# Tuning a minibinder against the SMAD1 MH1 domain

The starting design was a helical minibinder of 66 residues. Its target was the MH1 domain of human Mothers against decapentaplegic homolog 1 (SMAD1).

Target sequence: PAVKRLLGWKQGDEEEKWAEKAVDALVKKLKKKKGAMEELEKALSCPGQPSNCVTIPRSLDGRLQVSHRKGLPHVIYCRVWRWPDLQSHHELKPLECCEFPFGSKQKEVCINPYHYKRVESPVLP

Starting binder sequence: GPLSDDDLAMIFIMNFLAEQDPEFRRLERRLGGDDRAVVRLFKENPELWERARRIVEEYERERERQ

Predicted starting complex, target first:
């Protein structure tokens, strides 16, 4: 019990370092696309205002590797910027304005966190 | 049940392989674009899934050499 409590503080530091790596990976991808960095910055700084999709190429299995972890890209960046306690893709639903939502089988996937809303995870009967 | 991250990987890999490989293209057509049928196919046929994974790994290896 005491060991687990003390380790809880350490886990917070590891999450911050991982989040930095996730953002670094995104920046490297977006620098290659005209206007993408600016659109993301606009979305993050003015969340009540409409914003365009910010997309990255979808990998073959739909996942993004960041350091030693894999995850779905929209979940990763929604967790970074909006909901640190987000658990899975079942808690996200794309807004109708999103032209490249995760799951559409397009070659690009939107990672603008303000193009998704958080919902309760469905429970199957 | 809900689609896991692994289930999604199977769906996306089938989508890619159907563009690249005639056998997977025929399988995808027979499944009629039904994502849950794709997951079921791979879970019930682990040798097919292993072959699918090897094709993807070879594709990625060739990209790294270029």
């Amino acid at each position: 019990p005491a060991v687990k409590r003390l380790l809880g503080w350490k886990q917070g530091d590891e999450e911050e370092k991982w989040a930095e790596k996730a953002v670094d990976a995104l920046v490297k991808k977006l620098k290659k696309k005209k206007g993408a960095m600016e659109e993301l910055e606009k979305a993050l700084s003015c969340p009540g205002q409409p914003s365009n999709c910010v997309t990255i190429p979808r990998s073959l299995d739909g996942r993004l590797q960041v350091s030693h972890r894999k995850g779905l890209p929209h979940v990763i960046y929604c967790r970074v910027w909006r909901w640190p306690d987000l658990q899975s893709h079942h808690e996200l639903k794309p807004l109708e304005c999103c032209e490249f939502p995760f799951g559409s089988k397009q070659k690009e996937v939107c990672i603008n966190p303000y193009h998704y809303k958080r919902v309760e995870s469905p429970v199957l009967p | 049940g809900p689609l896991s991250d692994d289930d999604l990987a199977m769906i996306f890999i089938m989508n890619f392989l159907a563009e690249q490989d005639p056998e997977f293209r025929r399988l995808e057509r027979r499944l009629g674009g039904d994502d849950r049928a794709v997951v079921r196919l791979f879970k019930e046929n682990p040798e097919l899934w292993e072959r699918a994974r090897r094709i993807v790994e070879e594709y990625e290896r060739e990209r790294e050499r270029q």

No experimental affinity data underlie this account; structures and outcomes alike are predictions.

The binder rested mainly on its first helix. At the center, its Phe12 lay against target Arg58, Asp61, Gly62, Phe102 and Lys105, while its Leu8, a turn earlier, met target His89 and Phe102. Binder Phe16, Val56, Tyr59 and Glu60 gathered around target Leu60. Salt bridges joined binder Asp6, Glu19 and Asp35 to target Arg63, Lys107 and Lys105, respectively, and the binder's N-terminal loop ran past target His89 and His90.

A script made each candidate by mutating the parent sequence, meaning the best design up to that point. Mutations always refer to the binder, and they were carried forward only when the candidate improved on its parent.

## 1. Asn15→Asp and Val56→Lys

With Asn15→Asp and Val56→Lys, predicted binding was weaker. The binder adopted a different pose, in which Asp15 formed a salt bridge with target Arg82 and residue 56 left target Leu60 for Gly48. A charged lysine plausibly suited the leucine contact poorly, although either mutation could have driven the move.

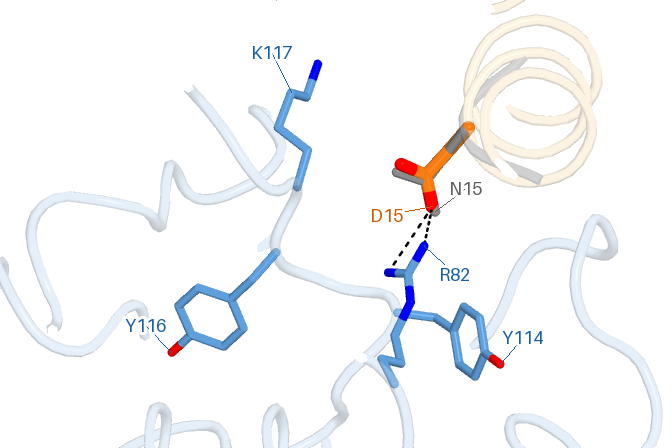
Asn15→Asp near target Arg82, Tyr114, Tyr116 and Lys117, with the old binder laid onto the new pose (old side chain gray, new orange, target residues blue). Each close-up shows one of several predicted models, with close polar atoms joined by dashes; a bond that most other predictions lack is treated as absent in the text.

## 2. Asn15→Glu

Asn15→Glu alone left predicted binding essentially unchanged. The asparagine had only grazed target Arg58 and Lys105, whereas glutamate paired with the arginine and rested against the lysine. Meanwhile, binder Phe12 lost target Lys105 and binder Glu60 lost target Leu60, perhaps offsetting the new salt bridge.

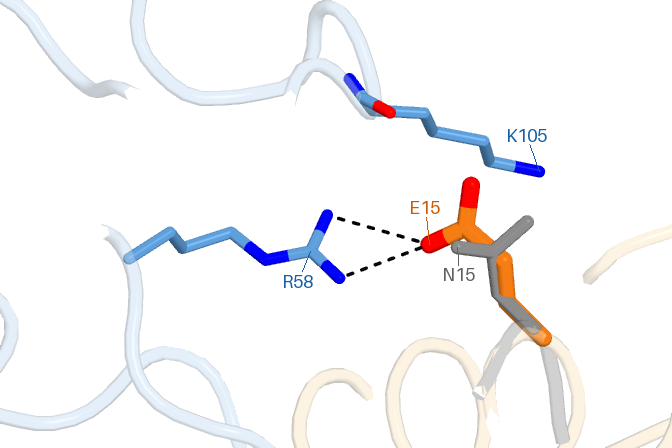
Asn15→Glu beside target Arg58 and Lys105.

## 3. Leu8→Phe and Phe12→Met

Combining Leu8→Phe with Phe12→Met was computed to be highly unfavorable. The binder could not be placed reliably, so there were no new contacts to interpret. Both original residues had touched target Phe102. Trading the flat central ring for a flexible methionine may have been costly, but this pair did not isolate that effect.

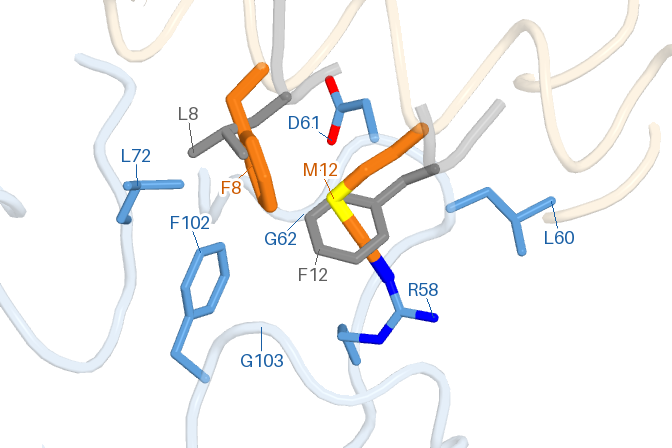
Phe12→Met and Leu8→Phe with target Arg58, Asp61, Leu72 and Phe102 among the residues shown.

## 4. Pro2→Asp and Ile13→Lys

The modelled interface was about as good with Pro2→Asp and Ile13→Lys as without them. Asp2 kept the proline's contacts with target His90 and Leu124. Lys13 still lay against target Asp61 and added a hydrogen bond between its backbone and that of target Leu60. Lysine's long hydrocarbon stem may have stood in for isoleucine.

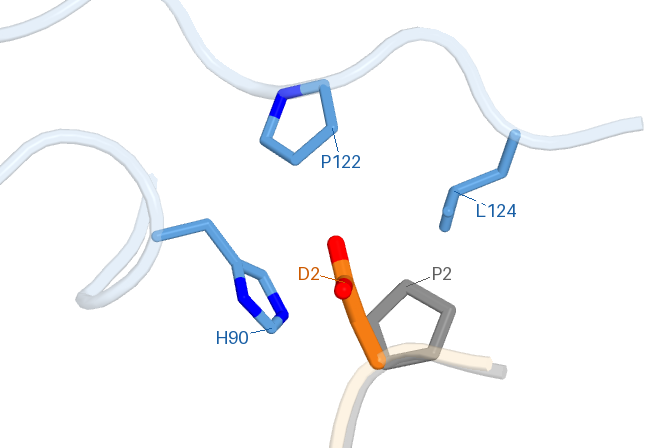
Pro2→Asp near target His90, Pro122 and Leu124.

## 5. Gly1→Leu and Glu19→Asp

Gly1→Leu with Glu19→Asp was computed to be roughly neutral. Leu1 found no lasting partner, and the shorter acid at position 19 gave up the salt bridge to target Lys107. That bridge therefore seemed dispensable, as charge pairs exposed to water often are.

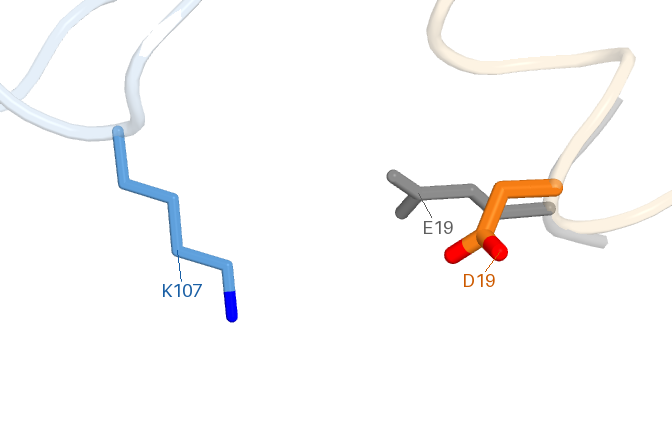
Glu19→Asp with target Lys107.

## 6. Ile13→Asn and Asn15→Glu

Ile13→Asn together with Asn15→Glu was predicted to diminish binding sharply, and no dependable pose emerged. Since Glu15 alone had been neutral, suspicion fell on Asn13 or on the combination. Isoleucine and lysine had both offered a sizeable hydrocarbon surface beside target Asp61, which short, polar asparagine may have failed to supply.

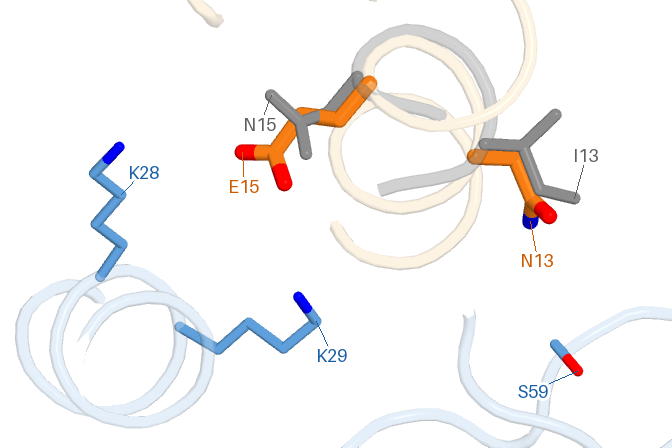
Asn15→Glu and Ile13→Asn near target Lys28, Lys29 and Ser59, with the old binder superimposed on the new pose.

## 7. Asp5→Glu and Asp34→Ser

Predicted binding was much stronger with Asp5→Glu and Asp34→Ser, and this candidate became the parent sequence. Asp5 had simply leaned on target Leu72. Glu5 kept that contact and added both a salt bridge and a backbone hydrogen bond with target Arg63.

Glutamate's extra methylene probably supplied the necessary reach. Binder residue 34 made no steady target contact before or after, but an indirect contribution from the serine could not be excluded.

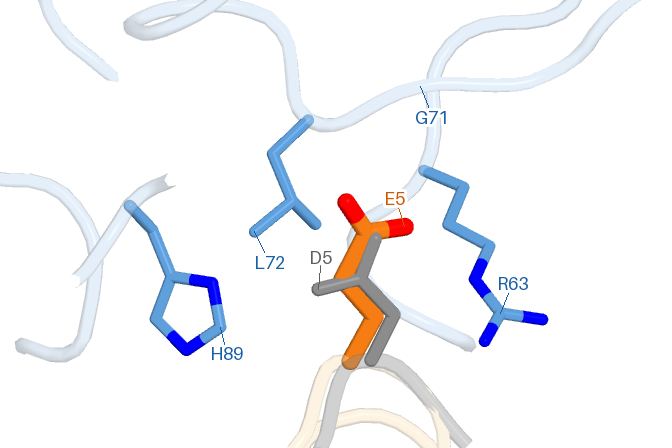
Asp5→Glu among target Arg63, Gly71, Leu72 and His89.

## 8. Asn15→Lys and Trp49→Met

After Asn15→Lys and Trp49→Met, the modelled interface deteriorated. Lys15 stayed against target Lys105, bringing like charges together, and binder Glu5 lost both polar links to target Arg63. Binder residue 49 had no lasting target contact in either form. Charge repulsion or altered packing within the binder could have been responsible.

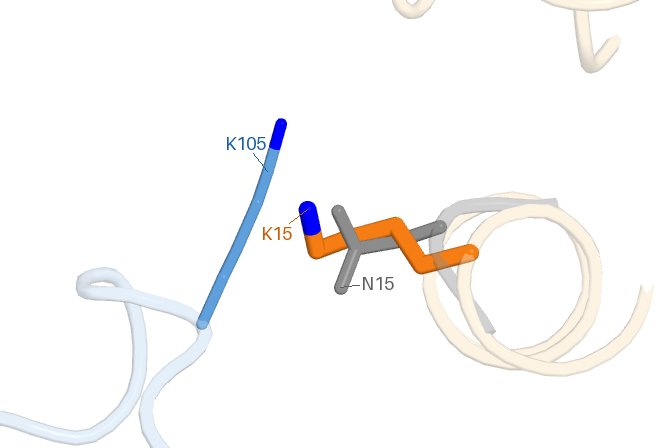
Asn15→Lys beside target Lys105.

## 9. Leu8→Phe and Ala9→Tyr

The candidate carrying Leu8→Phe and Ala9→Tyr had far weaker predicted binding, and its placement was uncertain. In the parent, the small Ala9 had sat against target Asp61, where a tyrosine may not have fitted. The two mutations' effects could not be separated here.

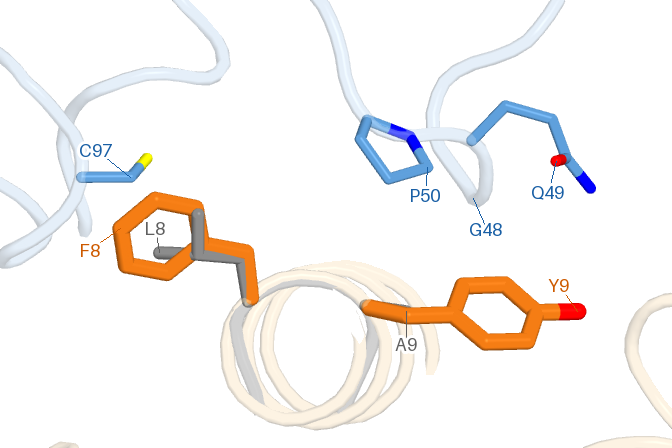
Leu8→Phe and Ala9→Tyr near target Gly48, Gln49, Pro50 and Cys97, with the old binder overlaid on the new pose.

## 10. Pro2→Ser

Pro2→Ser was computed to be unfavorable. Proline had touched target Leu124, whereas serine hydrogen-bonded to target His90, as did the backbone of binder Leu3. However, binder Glu5 lost its salt bridge to target Arg63, and binder Phe12 lost contact with target Gly103. The new hydrogen bonds apparently did not repay those losses.

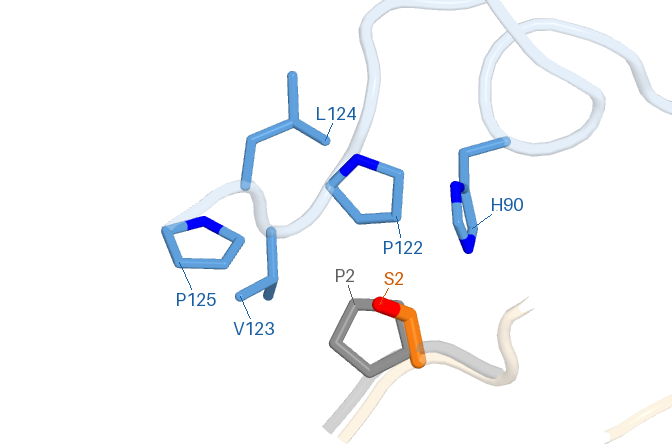
Pro2→Ser with target His90 and the stretch from Pro122 to Pro125.

## 11. Pro2→Ile and Glu5→Tyr

Pro2→Ile plus Glu5→Tyr made the modelled interface deteriorate severely, leaving no trustworthy pose. An uncharged tyrosine could not reproduce glutamate's salt bridge with target Arg63. That offered a likely explanation, though removing the proline may also have mattered.

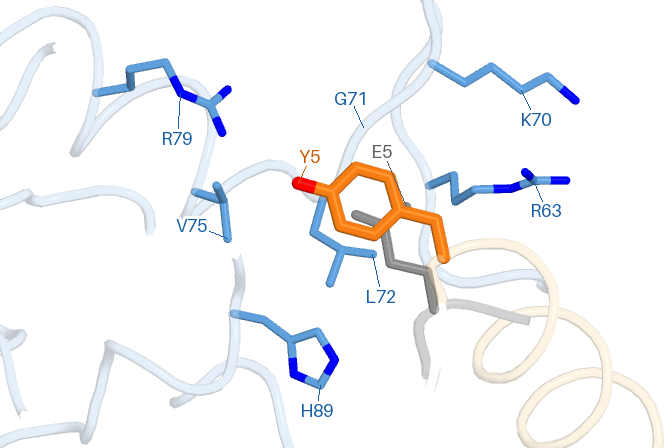
Glu5→Tyr with nearby target residues, including Arg63, Leu72 and His89.

## 12. Leu3→Asn and Leu8→Gln

Leu3→Asn and Leu8→Gln were predicted to diminish binding greatly, and the binder's position became unclear. Leu3 had made a backbone hydrogen bond with target His89, while Leu8 had nestled against target His89 and Phe102. A polar amide at position 8 was plausibly a poor match for those rings, although it was not tested alone.

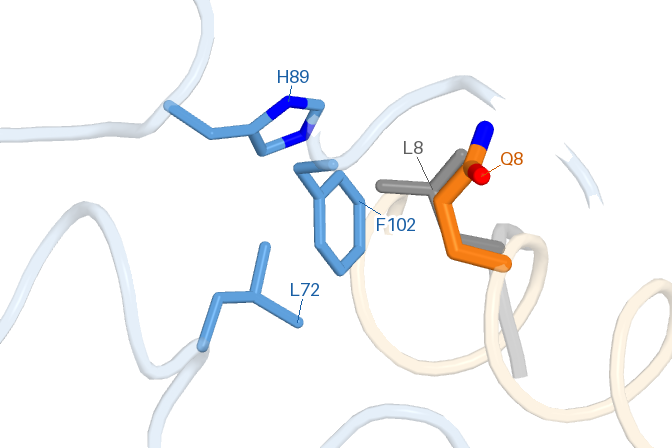
Leu8→Gln near target Leu72, His89 and Phe102.

## 13. Asp6→Gln and Phe12→Tyr

For Asp6→Gln with Phe12→Tyr, predicted binding was much weaker. No well-defined complex resulted, and either mutation could have been the cause. Gln6 removed a charge that had paired with target Arg63, while Tyr12 added a hydroxyl to a closely surrounded ring, where it may have lacked room or a hydrogen-bonding partner.

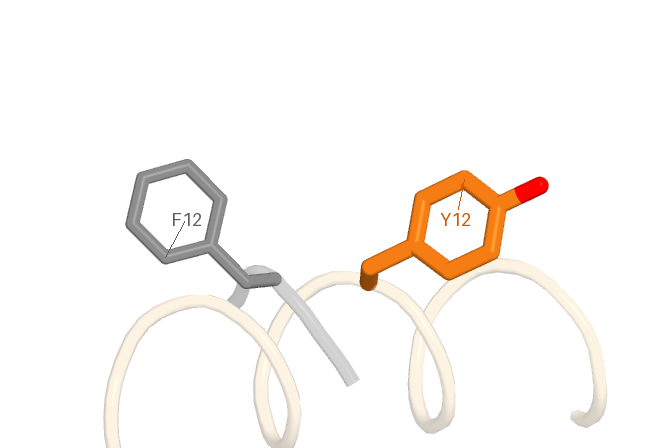
Phe12→Tyr with the old binder laid onto the new pose and no target residue close enough to draw.

## 14. Leu3→Phe and Asn15→Leu

Leu3→Phe and Asn15→Leu were predicted to boost binding, and both entered the parent sequence. The contacts did little to explain the gain: Phe3 kept the backbone hydrogen bond with target His89, and Leu15 remained against target Lys105. Leucine may have better suited that lysine's hydrocarbon stem, but the credit belonged to the pair.

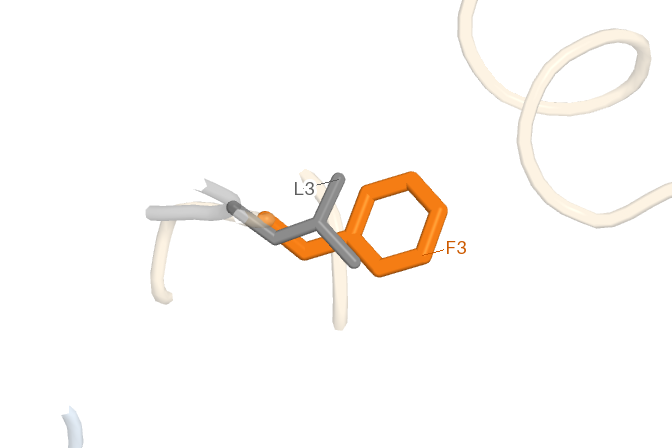
Leu3→Phe, with no target residue near enough to be shown.

## 15. Leu8→Phe

With Leu8→Phe alone, the modelled interface improved, and the mutation was carried forward. Phe8 retained target Phe102 but no longer touched target His89, so a better fit between aromatic rings was a reasonable inference.

Candidates 3 and 9 had contained this same mutation. Their poor showing now pointed toward Met12 and Tyr9, with the caveat that their parent sequences differed from this one.

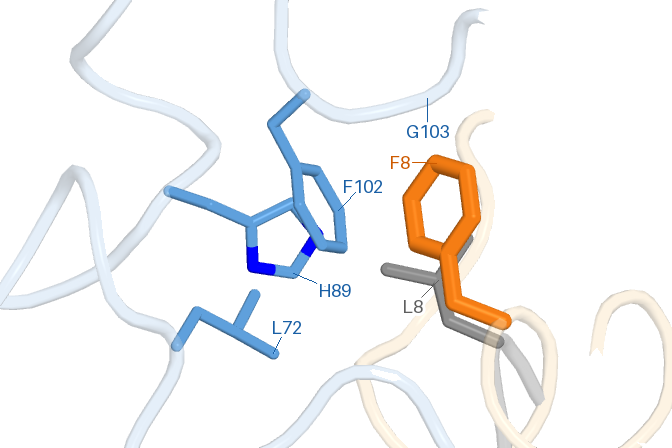
Leu8→Phe among target Leu72, His89, Phe102 and Gly103.

## 16. Glu5→Thr and Phe8→Met

Pairing Glu5→Thr with Phe8→Met was computed to be strongly unfavorable. Thr5 touched target Arg63 and Leu72 but could not form a salt bridge, and Met8 met target Phe102 without an aromatic ring. The neighbors were thus preserved, suggesting that the chemistry of one or both contacts mattered more than proximity.

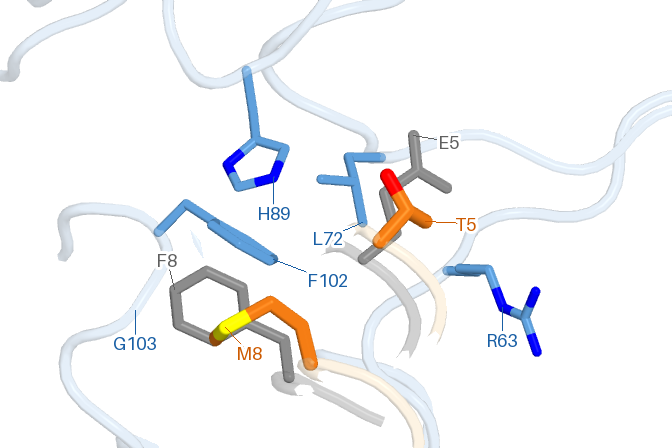
Glu5→Thr and Phe8→Met with target Arg63, Leu72, His89, Phe102 and Gly103.

## 17. Val56→Leu

Predicted binding was far weaker after Val56→Leu. The pose changed, and residue 56 moved from target Leu60 to Gly48, as it had in candidate 1. Because leucine preserved hydrophobicity, size or shape seemed the likelier problem: compact valine may have fitted where longer side chains could not.

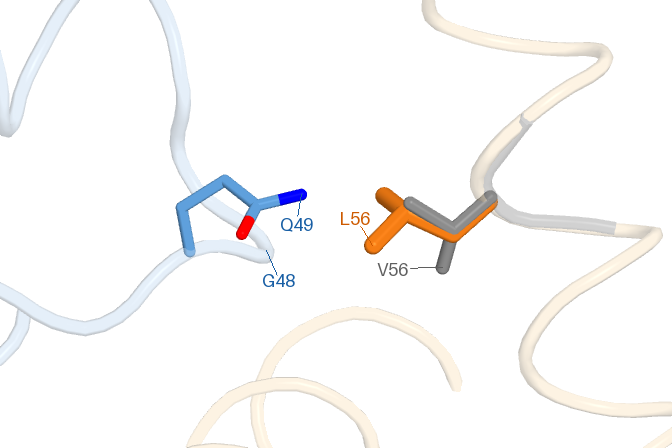
Val56→Leu near target Gly48 and Gln49, with the old binder superimposed on the new pose.

## 18. Pro2→Tyr and Phe12→His

The modelled interface deteriorated greatly with Pro2→Tyr and Phe12→His. Tyr2 kept the parent's contacts with target His90 and Pro122. His12 retained most of phenylalanine's neighbors but lost target Lys105, and binder Glu5 exchanged its salt bridge with target Arg63 for a backbone hydrogen bond. The smaller, more polar ring may have filled the central site less well, though Tyr2 could have shared the blame.

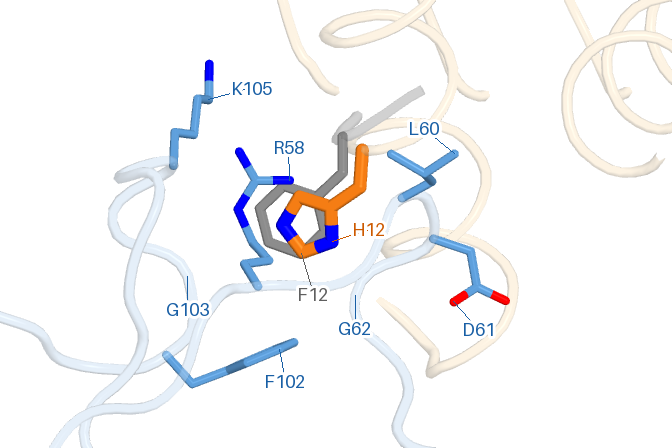
Phe12→His amid target residues including Arg58, Asp61, Gly62, Phe102 and Lys105.

## The final design

Candidate 15 was the best overall, with far stronger predicted binding than the start and a confidently modelled interface. It carried Leu3→Phe, Asp5→Glu, Leu8→Phe, Asn15→Leu and Asp34→Ser.

Final binder sequence: GPFSEDDFAMIFIMLFLAEQDPEFRRLERRLGGSDRAVVRLFKENPELWERARRIVEEYERERERQ

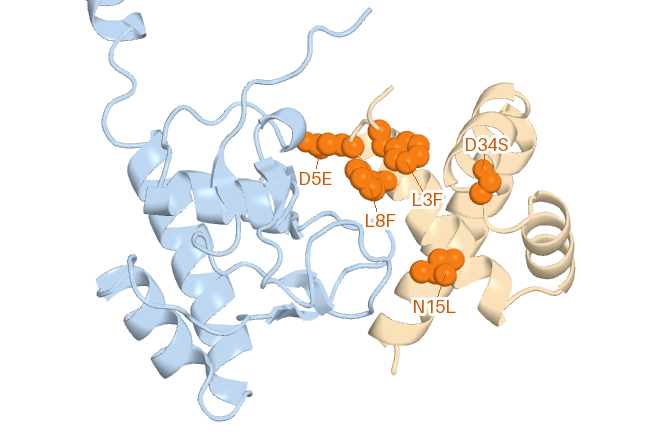
The final complex, with the target pale blue, the binder pale orange and side chains that differ from the start as orange spheres.

## What this target wants from a binder

The predictions favored a first helix presenting two phenylalanines: Phe8 against target Phe102, and Phe12 between that residue and the target loop spanning Arg58 to Gly62. They also favored acids facing target Arg63, with glutamate at binder position 5 alongside Asp6. Around target Leu60, the preferred design kept compact Val56 together with Phe16, Tyr59 and Glu60, although those three were never varied.

In supporting roles, the models favored proline at binder position 2 and, on evidence from paired mutations, a small residue at 9, some hydrocarbon bulk at 13, and Phe3 with Leu15.

The changes they disfavored were longer side chains at binder position 56, replacements for Phe12, loss of charge at 5 or 6, a polar residue at 8, and lysine at 15 facing target Lys105. Most of these warnings came from double mutations, so they remain inferences about predicted binding.